The target is a nucleotidyltransferase-like protein from Thermomonosporaceae.

Target sequence, possibly a single domain: MLASGVTPAFGTDGHLPCGRYRVDMEAAYDLLVGADRFKSSATRPHLWRNLTIYLLVFDDLEREYAGILGGCSIIHNLWIGGSFVSTKNEPDDIDLTVFTDAEAIDALKNKPGSGWIKDAFNRDKIQVRYGLDPHQVNYVAVPRVFRPTDMTLRERDYFRDRGRFDDWWQRTHPPGTVDKQAPTVESCVPARGYLEVTL

Starting nanobody, numbered sequentially along the chain: QVQLVESGGGLVQPGGSLRLSCAASRSIYDFYPVGWYRQAPGKERESVASHRPYGSAKYADSVKGRFTISRDNAKNTVYLQMNSLKPEDTAVYYCTTRVFGSRGDSWGQGTQVTVSS

Computed backbone of the complex, before any changes:
């Protein structure tokens, strides 16, 4: 059970213990950028600045269409994983999953400026422009007790995609392997934790 | 929580200059947009200047060319340099920054600027 305001600590292996740790944006900054261990990092403040700018584009769109959205956010939360959530001093990018509200996305279809939602998940462009590697998951609230056979297609896609990234952000490469090596049975075992960041 | 404190307001003659300061309680100005708003008596609050970390500053048409927003990230401070002041610039000036997960920005308490002979 996650406690608000409690941040995890990196282990001696340079990773968080396996699991998903819920923190707010301030706590994530303190752990990943502001901590004394990262005092000399050049890339961490730069990447965090770019993450903030990226999120502000969504915030601008939310403000423009607040009436249509009924005050709801386009983004529910983020998951942040990869080497940015490790003791690596100079990570190349921030790996993240962005949970977008499926109903908000529907409401903004064909509205001026809503093309950002598609552009925000063009990973090549976003990597070059911001140093981010974003993956979209369309969040759907399921405010009921249910069986798997009772889920709508959109709900099934949400749980599938959520489960995929919950697994992926807990993987790492075994010592002595090359970066971006194809997954194996050994490499798919959970070996590290990641952050769920509330905005 | 971030706290913002404005200073540098006062009484000035038309054509004069003032420099407003906005100190933040923590280091945020590298990462967040900053802005200045003003509110004259009986009027709605209006944006005066804004600056994103990665972009150029933007100004209201009524102050363009006369006002300059800048930031000193080492001091966690944002400035509004106001030149060629006019009586219609009389207002309470607020600095602001955006905060994620909130409908509202963080705001200071405001500083009074009065332009009068």
């Amino acid at each position: 059970m996650l406690a608000s305001g409690v941040t995890p600590a990196f282990g001696t292996d340079g990773h968080l213990p396996c699991g998903r740790y819920r923190v707010d944006m301030e706590a994530a900054y303190d752990l990943l950028v502001g901590a004394d261990r990262f005092k000399s990092s050049a890339t961490r403040p730069h990447l965090w600045r770019n993450l903030t700018i990226y999120l502000l584009v969504f915030d601008d769109l939310e403000r423009e269409y607040a009436g249509i959205l009924g005050g709801c956010s386009i983004i529910h939360n983020l998951w942040i994983g990869g080497s940015f959530v490790s003791t690596k001093n100079e990570p190349d990018d921030i790996d993240l999953t962005v949970f977008t509200d499926a109903e908000a996305i529907d409401a903004l279809k064909n509205k001026p400026g809503s093309g950002w939602i598609k552009d925000a998940f063009n990973r090549d462009k976003i990597q070059v422009r911001y140093g981010l590697d974003p993956h979209q998951v369309n969040y759907v609230a399921v405010p009921r007790v249910f069986r798997p056979t009772d889920m709508t297609l959109r709900e099934r896609d949400y749980f599938r995609d959520r489960g995929r990234f919950d697994d992926w952000w807990q993987r790492t490469h075994p010592p002595g392997t090359v970066d971006k090596q194809a997954p194996t049975v050994e490499s798919c075992v959970p070996a590290r934790g990641y952050l769920e960041v509330t905005l | 929580q971030v706290q913002l404190v404005e200073s540098g307001g006062g009484l000035v003659q038309p054509g004069g200059s003032l420099r407003l300061s906005c100190a933040a309680s923590r280091s945020i100005y590298d990462f967040y947009p900053v802005g200045w708003y003003r509110q004259a008596p009986g009027k709605e609050r209006e944006s005066v200047a804004s600056h994103r970390p990665y972009g150029s500053a933007k100004y209201a048409d009524s102050v363009k060319g006369r006002f300059t927003i800048s930031r000193d990230n080492a001091k966690n401070t944002v400035y509004l340099q106001m030149n060629s002041l006019k009586p219609e610039d009389t207002a309470v000036y607020y600095c602001t920054t955006r905060v994620f997960g909130s409908r509202g920005d963080s705001w200071g308490q405001g500083t009074q600027v009065t332009v009068s002979s």

All structures and binding effects described here are computed predictions, and none has been measured.

Q: What does p.Gly55Arg do in the binder's CDR2?

A: Predicted binding is weaker than for the starting design, which remains the running best. Gly55 has no lasting contact to lose, and the candidate cannot be placed reliably on the target, so contacts do not explain the drop.

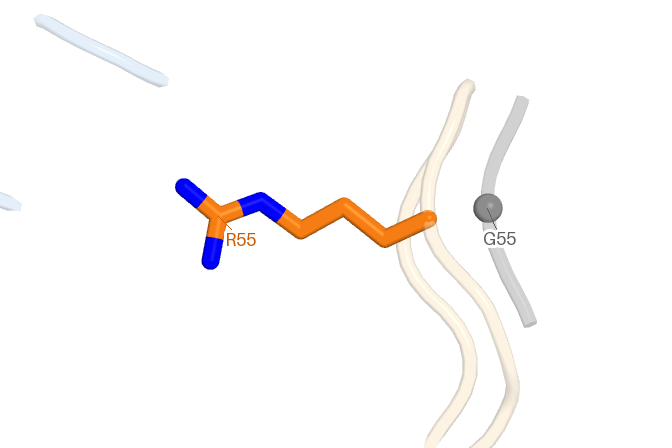
The site of p.Gly55Arg, with the old side chain gray and the new one orange; target residues, blue in close-ups, are too distant to appear. In every panel, a dashed line is a polar contact in that particular model; the discussion ignores those that don't recur across predictions.

Q: How does p.Arg98Tyr, in CDR3, fare?

A: It weakens predicted binding and is dropped. Arg98 forms a salt bridge with target Asp59, despite lying near the positive target Arg63. The candidate's pose is uncertain, but a neutral tyrosine cannot supply that charge pairing, which may explain the loss.

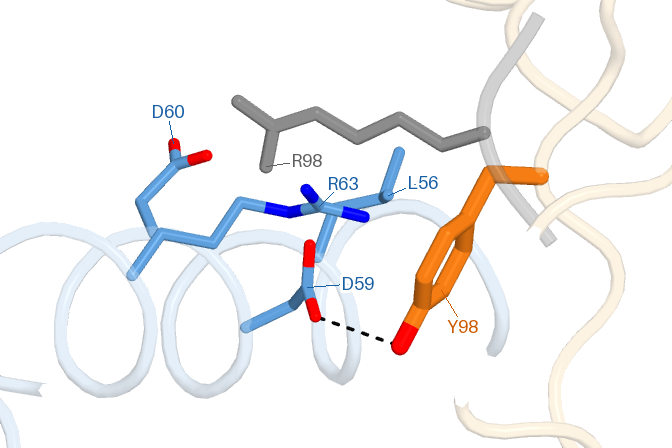
p.Arg98Tyr beside target Leu56, Asp59, Asp60 and Arg63.

Q: What follows from p.Tyr32Pro in CDR1 with p.Arg103Phe in CDR3?

A: Predicted binding is weaker, and neither is kept. Tyr32 rests against target Thr52, while Arg103 has no regular partner. Proline removes the aromatic ring and restricts the backbone, but with no dependable pose, neither substitution can be singled out.

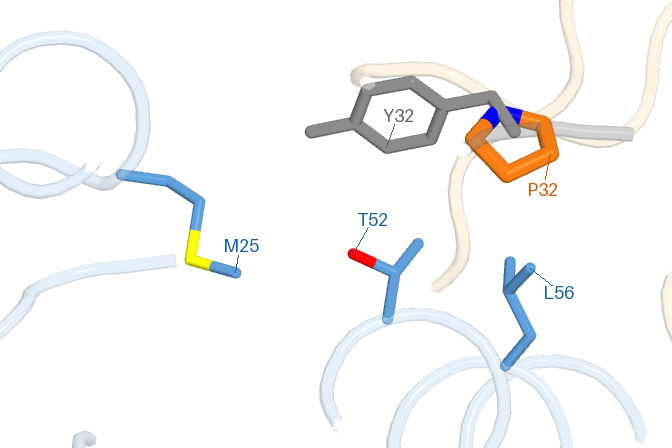
p.Tyr32Pro near target Met25, Thr52 and Leu56.

Q: Suppose p.Phe31Trp, p.Arg98Lys and p.Phe100Gln come together?

A: The trio is set aside with weaker predicted binding. Binder Phe31 nestles against target Tyr29, Trp48, Arg49 and Thr52, and Phe100 covers target Met25, Thr52, Leu55, Leu56 and Leu199. Lysine preserves the charge at 98, but tryptophan may crowd its site and polar glutamine may suit the greasy patch poorly. The new arrangement is unresolved.

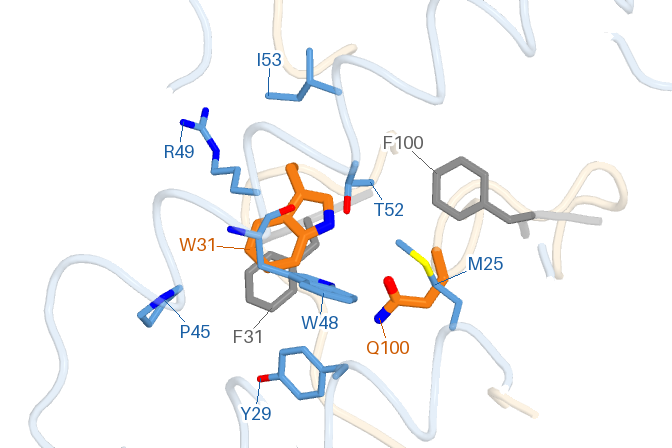
p.Phe100Gln and p.Phe31Trp among target Met25, Tyr29, Trp48, Arg49 and Thr52.

Q: What about p.Arg26Tyr in CDR1 with p.Arg98Ser?

A: Predicted binding is far weaker, so both are discarded. These arginines pair with target Glu26 and Asp59, respectively. Removing their charges plausibly costs anchoring on the acidic residues, and no clear pose emerges.

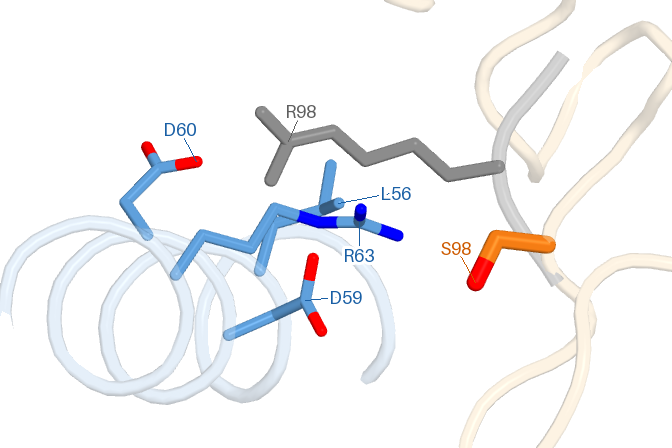
p.Arg98Ser near target Leu56, Asp59, Asp60 and Arg63.

Q: How do p.Tyr32Ala, p.Tyr54Phe and p.Arg103Leu combine?

A: They give weaker predicted binding and go no further. Alanine strips away the ring that meets target Thr52, whereas phenylalanine retains the one that meets target Ile53. That suggests position 32, though the candidate's placement is doubtful and the Arg103 change could contribute.

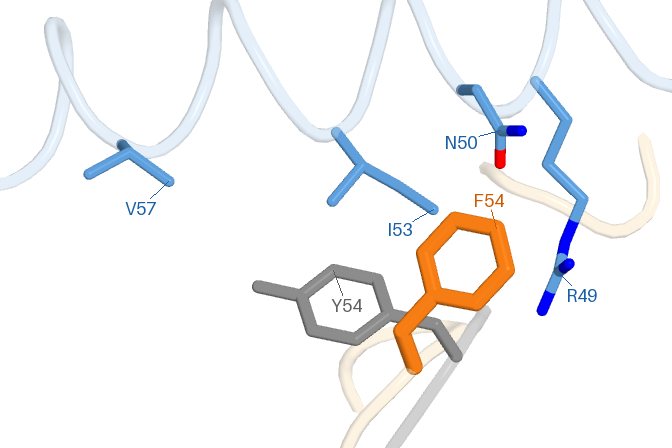
p.Tyr54Phe near target Arg49, Asn50, Ile53 and Val57.

Q: What happens with p.Asp30Ala, p.Tyr54Val and p.Asp105Phe?

A: Predicted binding weakens, leaving the running best unchanged. Binder Asp30 makes a backbone hydrogen bond to target Arg49, Tyr54 leans on target Ile53, and Asp105 pairs with target Arg63. Lost charge or reduced packing could be responsible; the modelled complex is too uncertain to tell.

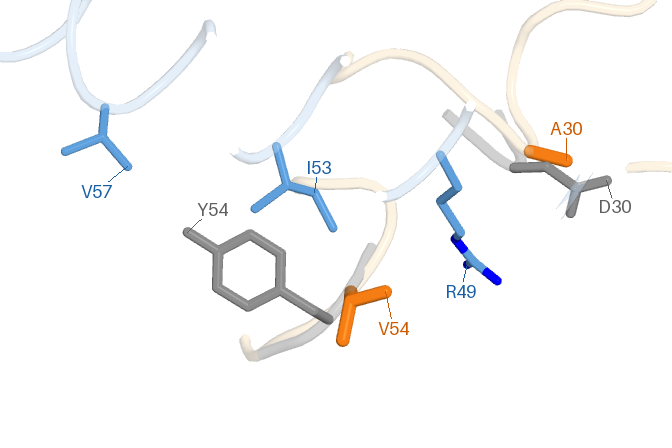
p.Tyr54Val and p.Asp30Ala near target Arg49, Ile53 and Val57.

Q: And p.Asp30Val with p.Asp105Ala?

A: This pair also weakens predicted binding and is dropped. Even with binder Tyr54 intact, no reliable pose appears. At least one aspartate therefore seems useful here, perhaps because both lie near target arginines.

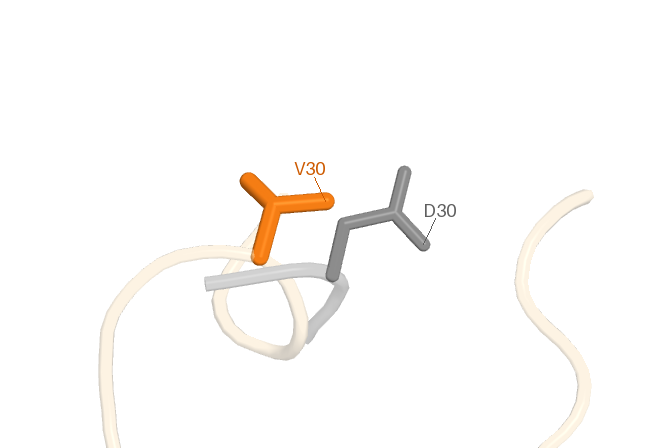
p.Asp30Val, with no target residue close enough to draw.

Q: What comes of p.Tyr32Leu and p.Pro33Leu in CDR1, plus p.Arg52Tyr in CDR2?

A: Predicted binding is weaker, and the starting design stands. Tyr32 and Pro33 touch target Thr52 and Leu56, while binder Arg52 forms a salt bridge with target Asp60. Tyrosine forfeits that bridge, one possible cause, but the candidate has no settled position from which to judge the leucines.

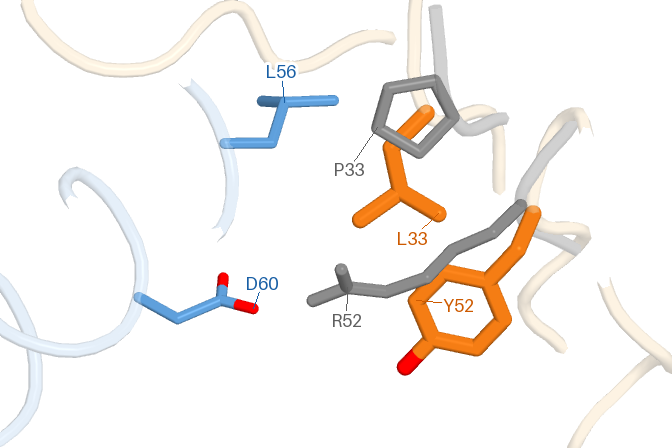
p.Arg52Tyr and p.Pro33Leu beside target Leu56 and Asp60.

Q: How does the binder respond to p.Arg52Lys, p.Gly55Arg and p.Gly101Leu?

A: Predicted binding is stronger, and this candidate becomes the running best. Lys52 maintains the salt bridge to target Asp60, and Arg55 adds its own. Where Gly101 only grazes target Leu199, Leu101 lies against target Thr52, Leu55 and Leu56. The binder shifts, with Phe100 leaving those two leucines.

Added hydrophobic burial and charge pairing probably help, though no substitution earns the credit alone. Arg55 by itself weakens predicted binding, so its value seems to depend on context.

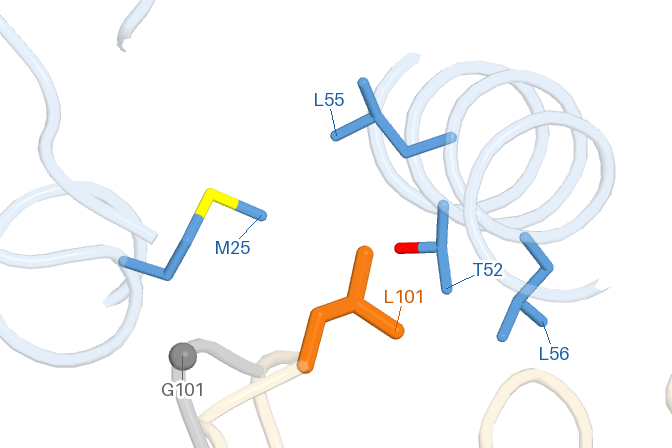
p.Gly101Leu beside target Met25, Thr52, Leu55 and Leu56.

Q: From there, what do p.Lys52Arg, p.Phe100Val and p.Asp105Glu do?

A: They make predicted binding far weaker and are not kept. Phe100 now sits against target Met25, Glu26 and Tyr29, which the smaller valine may struggle to reach. The other changes preserve charge but lengthen the partners of target Asp60 and Arg63. Without a trustworthy pose, the cause stays open.

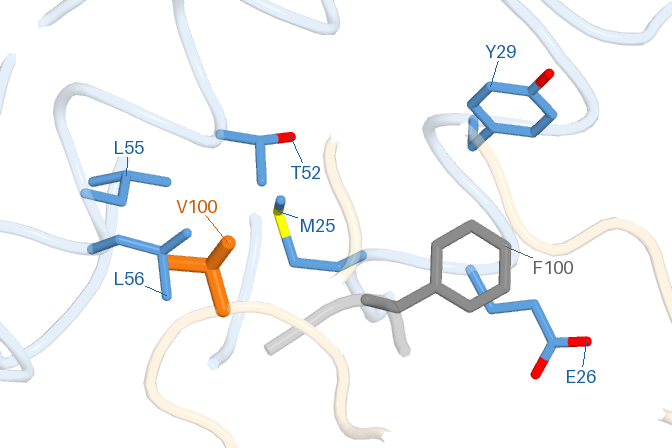
p.Phe100Val near target Met25, Glu26, Tyr29, Thr52, Leu55 and Leu56.

Q: What is the effect of p.Arg98Lys with p.Phe100Pro?

A: Stronger predicted binding makes this the new running best. The pose moves again: Pro100 settles on target Thr52, Leu55 and Leu56, and Leu101 reaches target Ile75 and Leu78. Lys98 touches target Asp59 without the former salt bridge, and Arg55 loses its bridge to target Asp60.

Better nonpolar packing may outweigh those losses. Since candidates with glutamine or valine at 100 are predicted to bind more weakly, proline may act by shaping the loop, although none of these changes is tested alone.

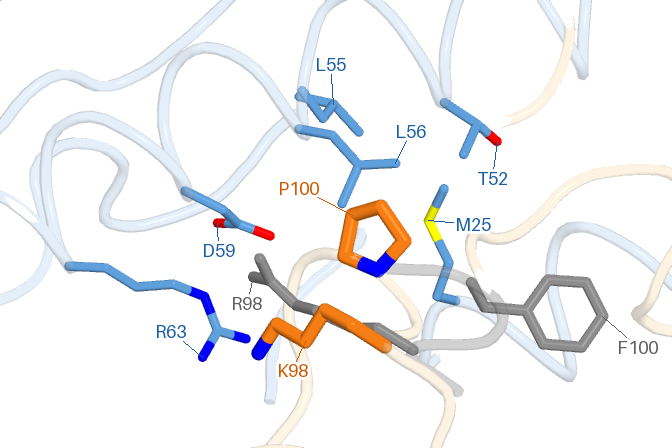
p.Phe100Pro and p.Arg98Lys with target Met25, Thr52, Leu55, Leu56, Asp59 and Arg63.

Q: How do p.Lys98Arg and p.Asp105Glu compare with that?

A: Predicted binding is weaker, so Lys98 and Asp105 stay. Arg98 restores the salt bridge to target Asp59 but presses against the like-charged target Arg63, while Glu105 loses the pairing that Asp105 has with Arg63. Arg55 regains target Asp60, and Leu101 trades some hydrophobic neighbours. A less favorable charge balance around Arg63 may offset the recovered bridges.

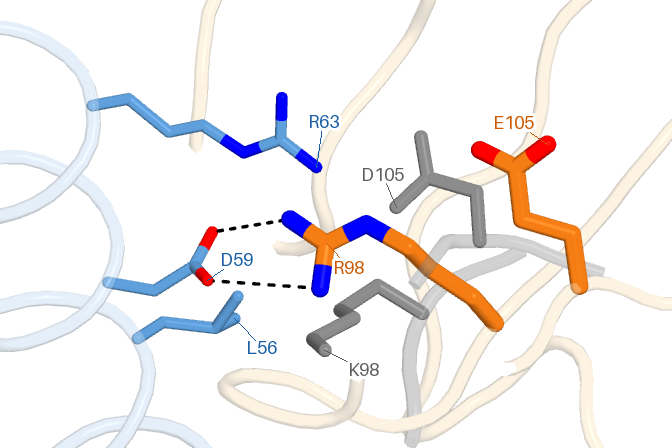
p.Lys98Arg and p.Asp105Glu near target Leu56, Asp59 and Arg63.

Q: What does p.Tyr32Ile do by itself?

A: Predicted binding becomes far weaker, and Tyr32 is retained. Tyrosine lies against target Thr52, whereas the isoleucine candidate finds no convincing pose. Together with the proline, alanine and leucine candidates, this suggests a need for tyrosine's ring, its hydroxyl or both.

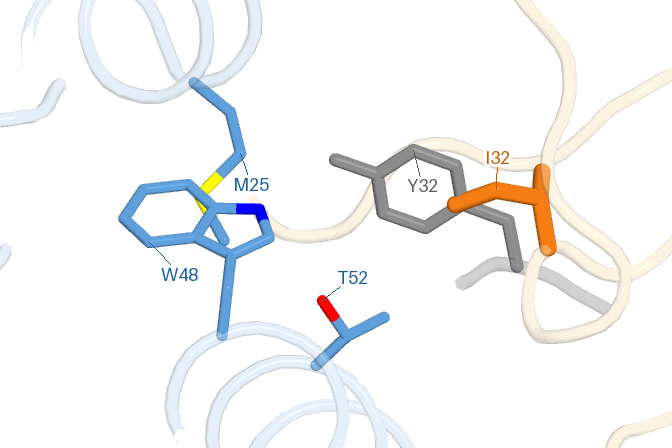
p.Tyr32Ile near target Met25, Trp48 and Thr52.

Q: And p.Pro33Ile, one position along?

A: Predicted binding is far stronger, giving a new running best. Both residues touch target Leu56, but the binder repositions. Its Tyr29 now meets target Glu26 and Tyr29 and hydrogen-bonds to target Asp30. Meanwhile, binder Arg26 releases target Asp30, Phe31 leaves target Arg49, and Tyr32 leaves target Thr52.

Isoleucine may fit Leu56 better or let CDR1 adopt a better shape. The earlier leucine at 33 comes with other substitutions, so it offers no clean comparison.

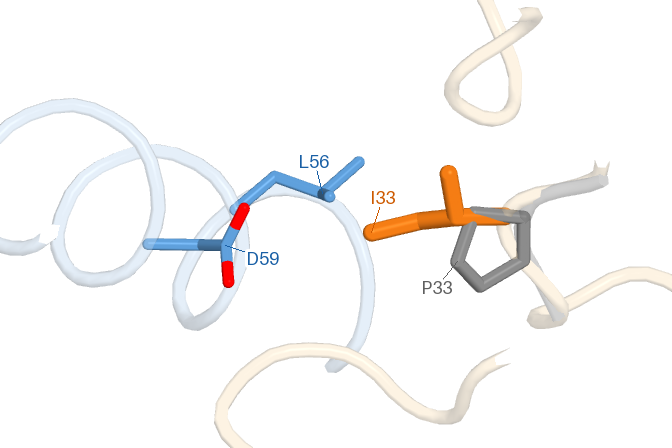
p.Pro33Ile beside target Leu56 and Asp59.

Q: What does p.Lys52Arg do on its own?

A: Predicted binding is essentially unchanged, and Lys52 stays. Either residue forms salt bridges with target Asp59 and Asp60 near target Arg63. Arginine adds a hydrogen bond to the backbone of target Leu56, while binder Arg103 loses one to target Ser73. Charge seems to matter more here than which residue carries it.

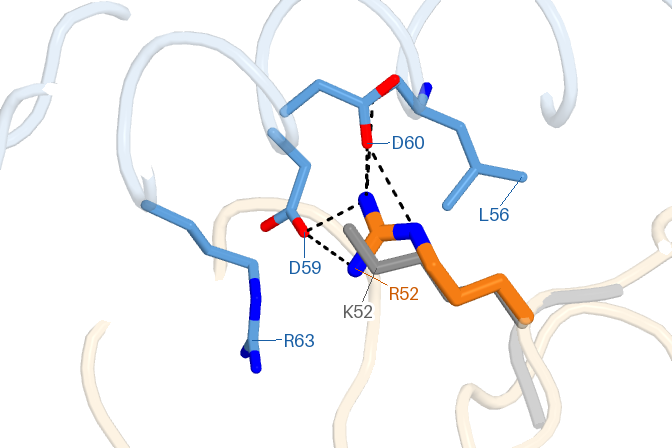
p.Lys52Arg among target Leu56, Asp59, Asp60 and Arg63.

Q: What results from p.Tyr29Ser in CDR1 with p.Leu101Met?

A: Predicted binding weakens, and neither is adopted. Ser29 merely brushes target Tyr29, giving up the packing on target Glu26 and Asp30 and the hydrogen bond to the latter. Met101 keeps most of leucine's contacts but loses target Leu199. The larger contact loss points toward position 29, although the substitutions are not separated.

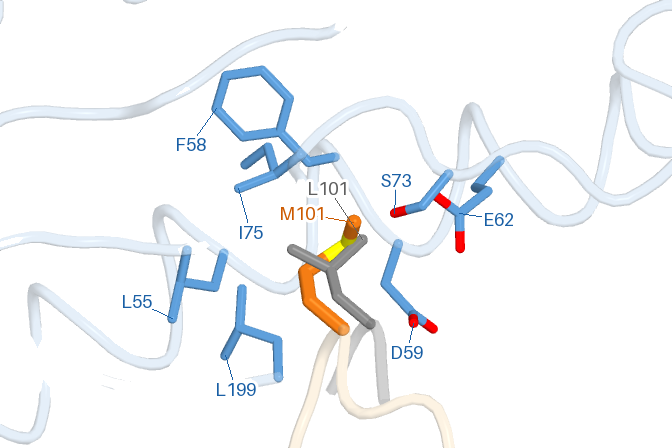
p.Leu101Met with target Leu55, Phe58, Asp59, Ile75 and Leu199.

The best design overall carries p.Pro33Ile, p.Arg52Lys, p.Gly55Arg, p.Arg98Lys, p.Phe100Pro and p.Gly101Leu. Its predicted binding is far stronger than the start's, and its interface is modelled with confidence.

Final sequence: QVQLVESGGGLVQPGGSLRLSCAASRSIYDFYIVGWYRQAPGKERESVASHKPYRSAKYADSVKGRFTISRDNAKNTVYLQMNSLKPEDTAVYYCTTKVPLSRGDSWGQGTQVTVSS

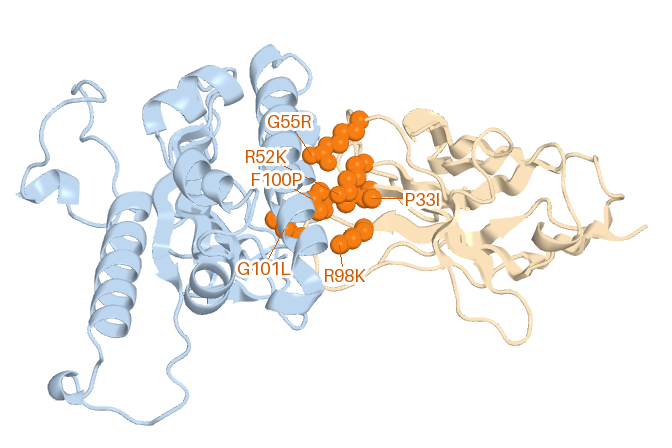
The final complex, with the target pale blue, the binder pale orange and side chains that differ from the start as orange spheres.

For this largely helical site, the predictions favor nonpolar side chains at the centre. Binder Ile33 and Pro100 cover target Leu56, while Leu101 reaches target Leu55, Phe58, Ile75 and Leu199. Aromatic residues line one flank: binder Tyr29, Phe31 and Tyr32 engage the surface formed by target Met25, Glu26, Tyr29, Asp30 and Trp48, and Tyr54 lies on target Arg49, Thr52 and Ile53. On the other flank, positive residues at binder positions 52, 55 and 98 pair with target Asp59 and Asp60, with lysine and arginine about equal at 52.

The predictions disfavor aliphatic replacements for binder Tyr32 and loss of the charge at 98. More tentatively, they discourage shrinking binder Tyr29, replacing Asp105 or crowding target Arg63 with positive charge. Every predicted gain comes with a shift in pose, so a side chain is best judged together with its neighbours.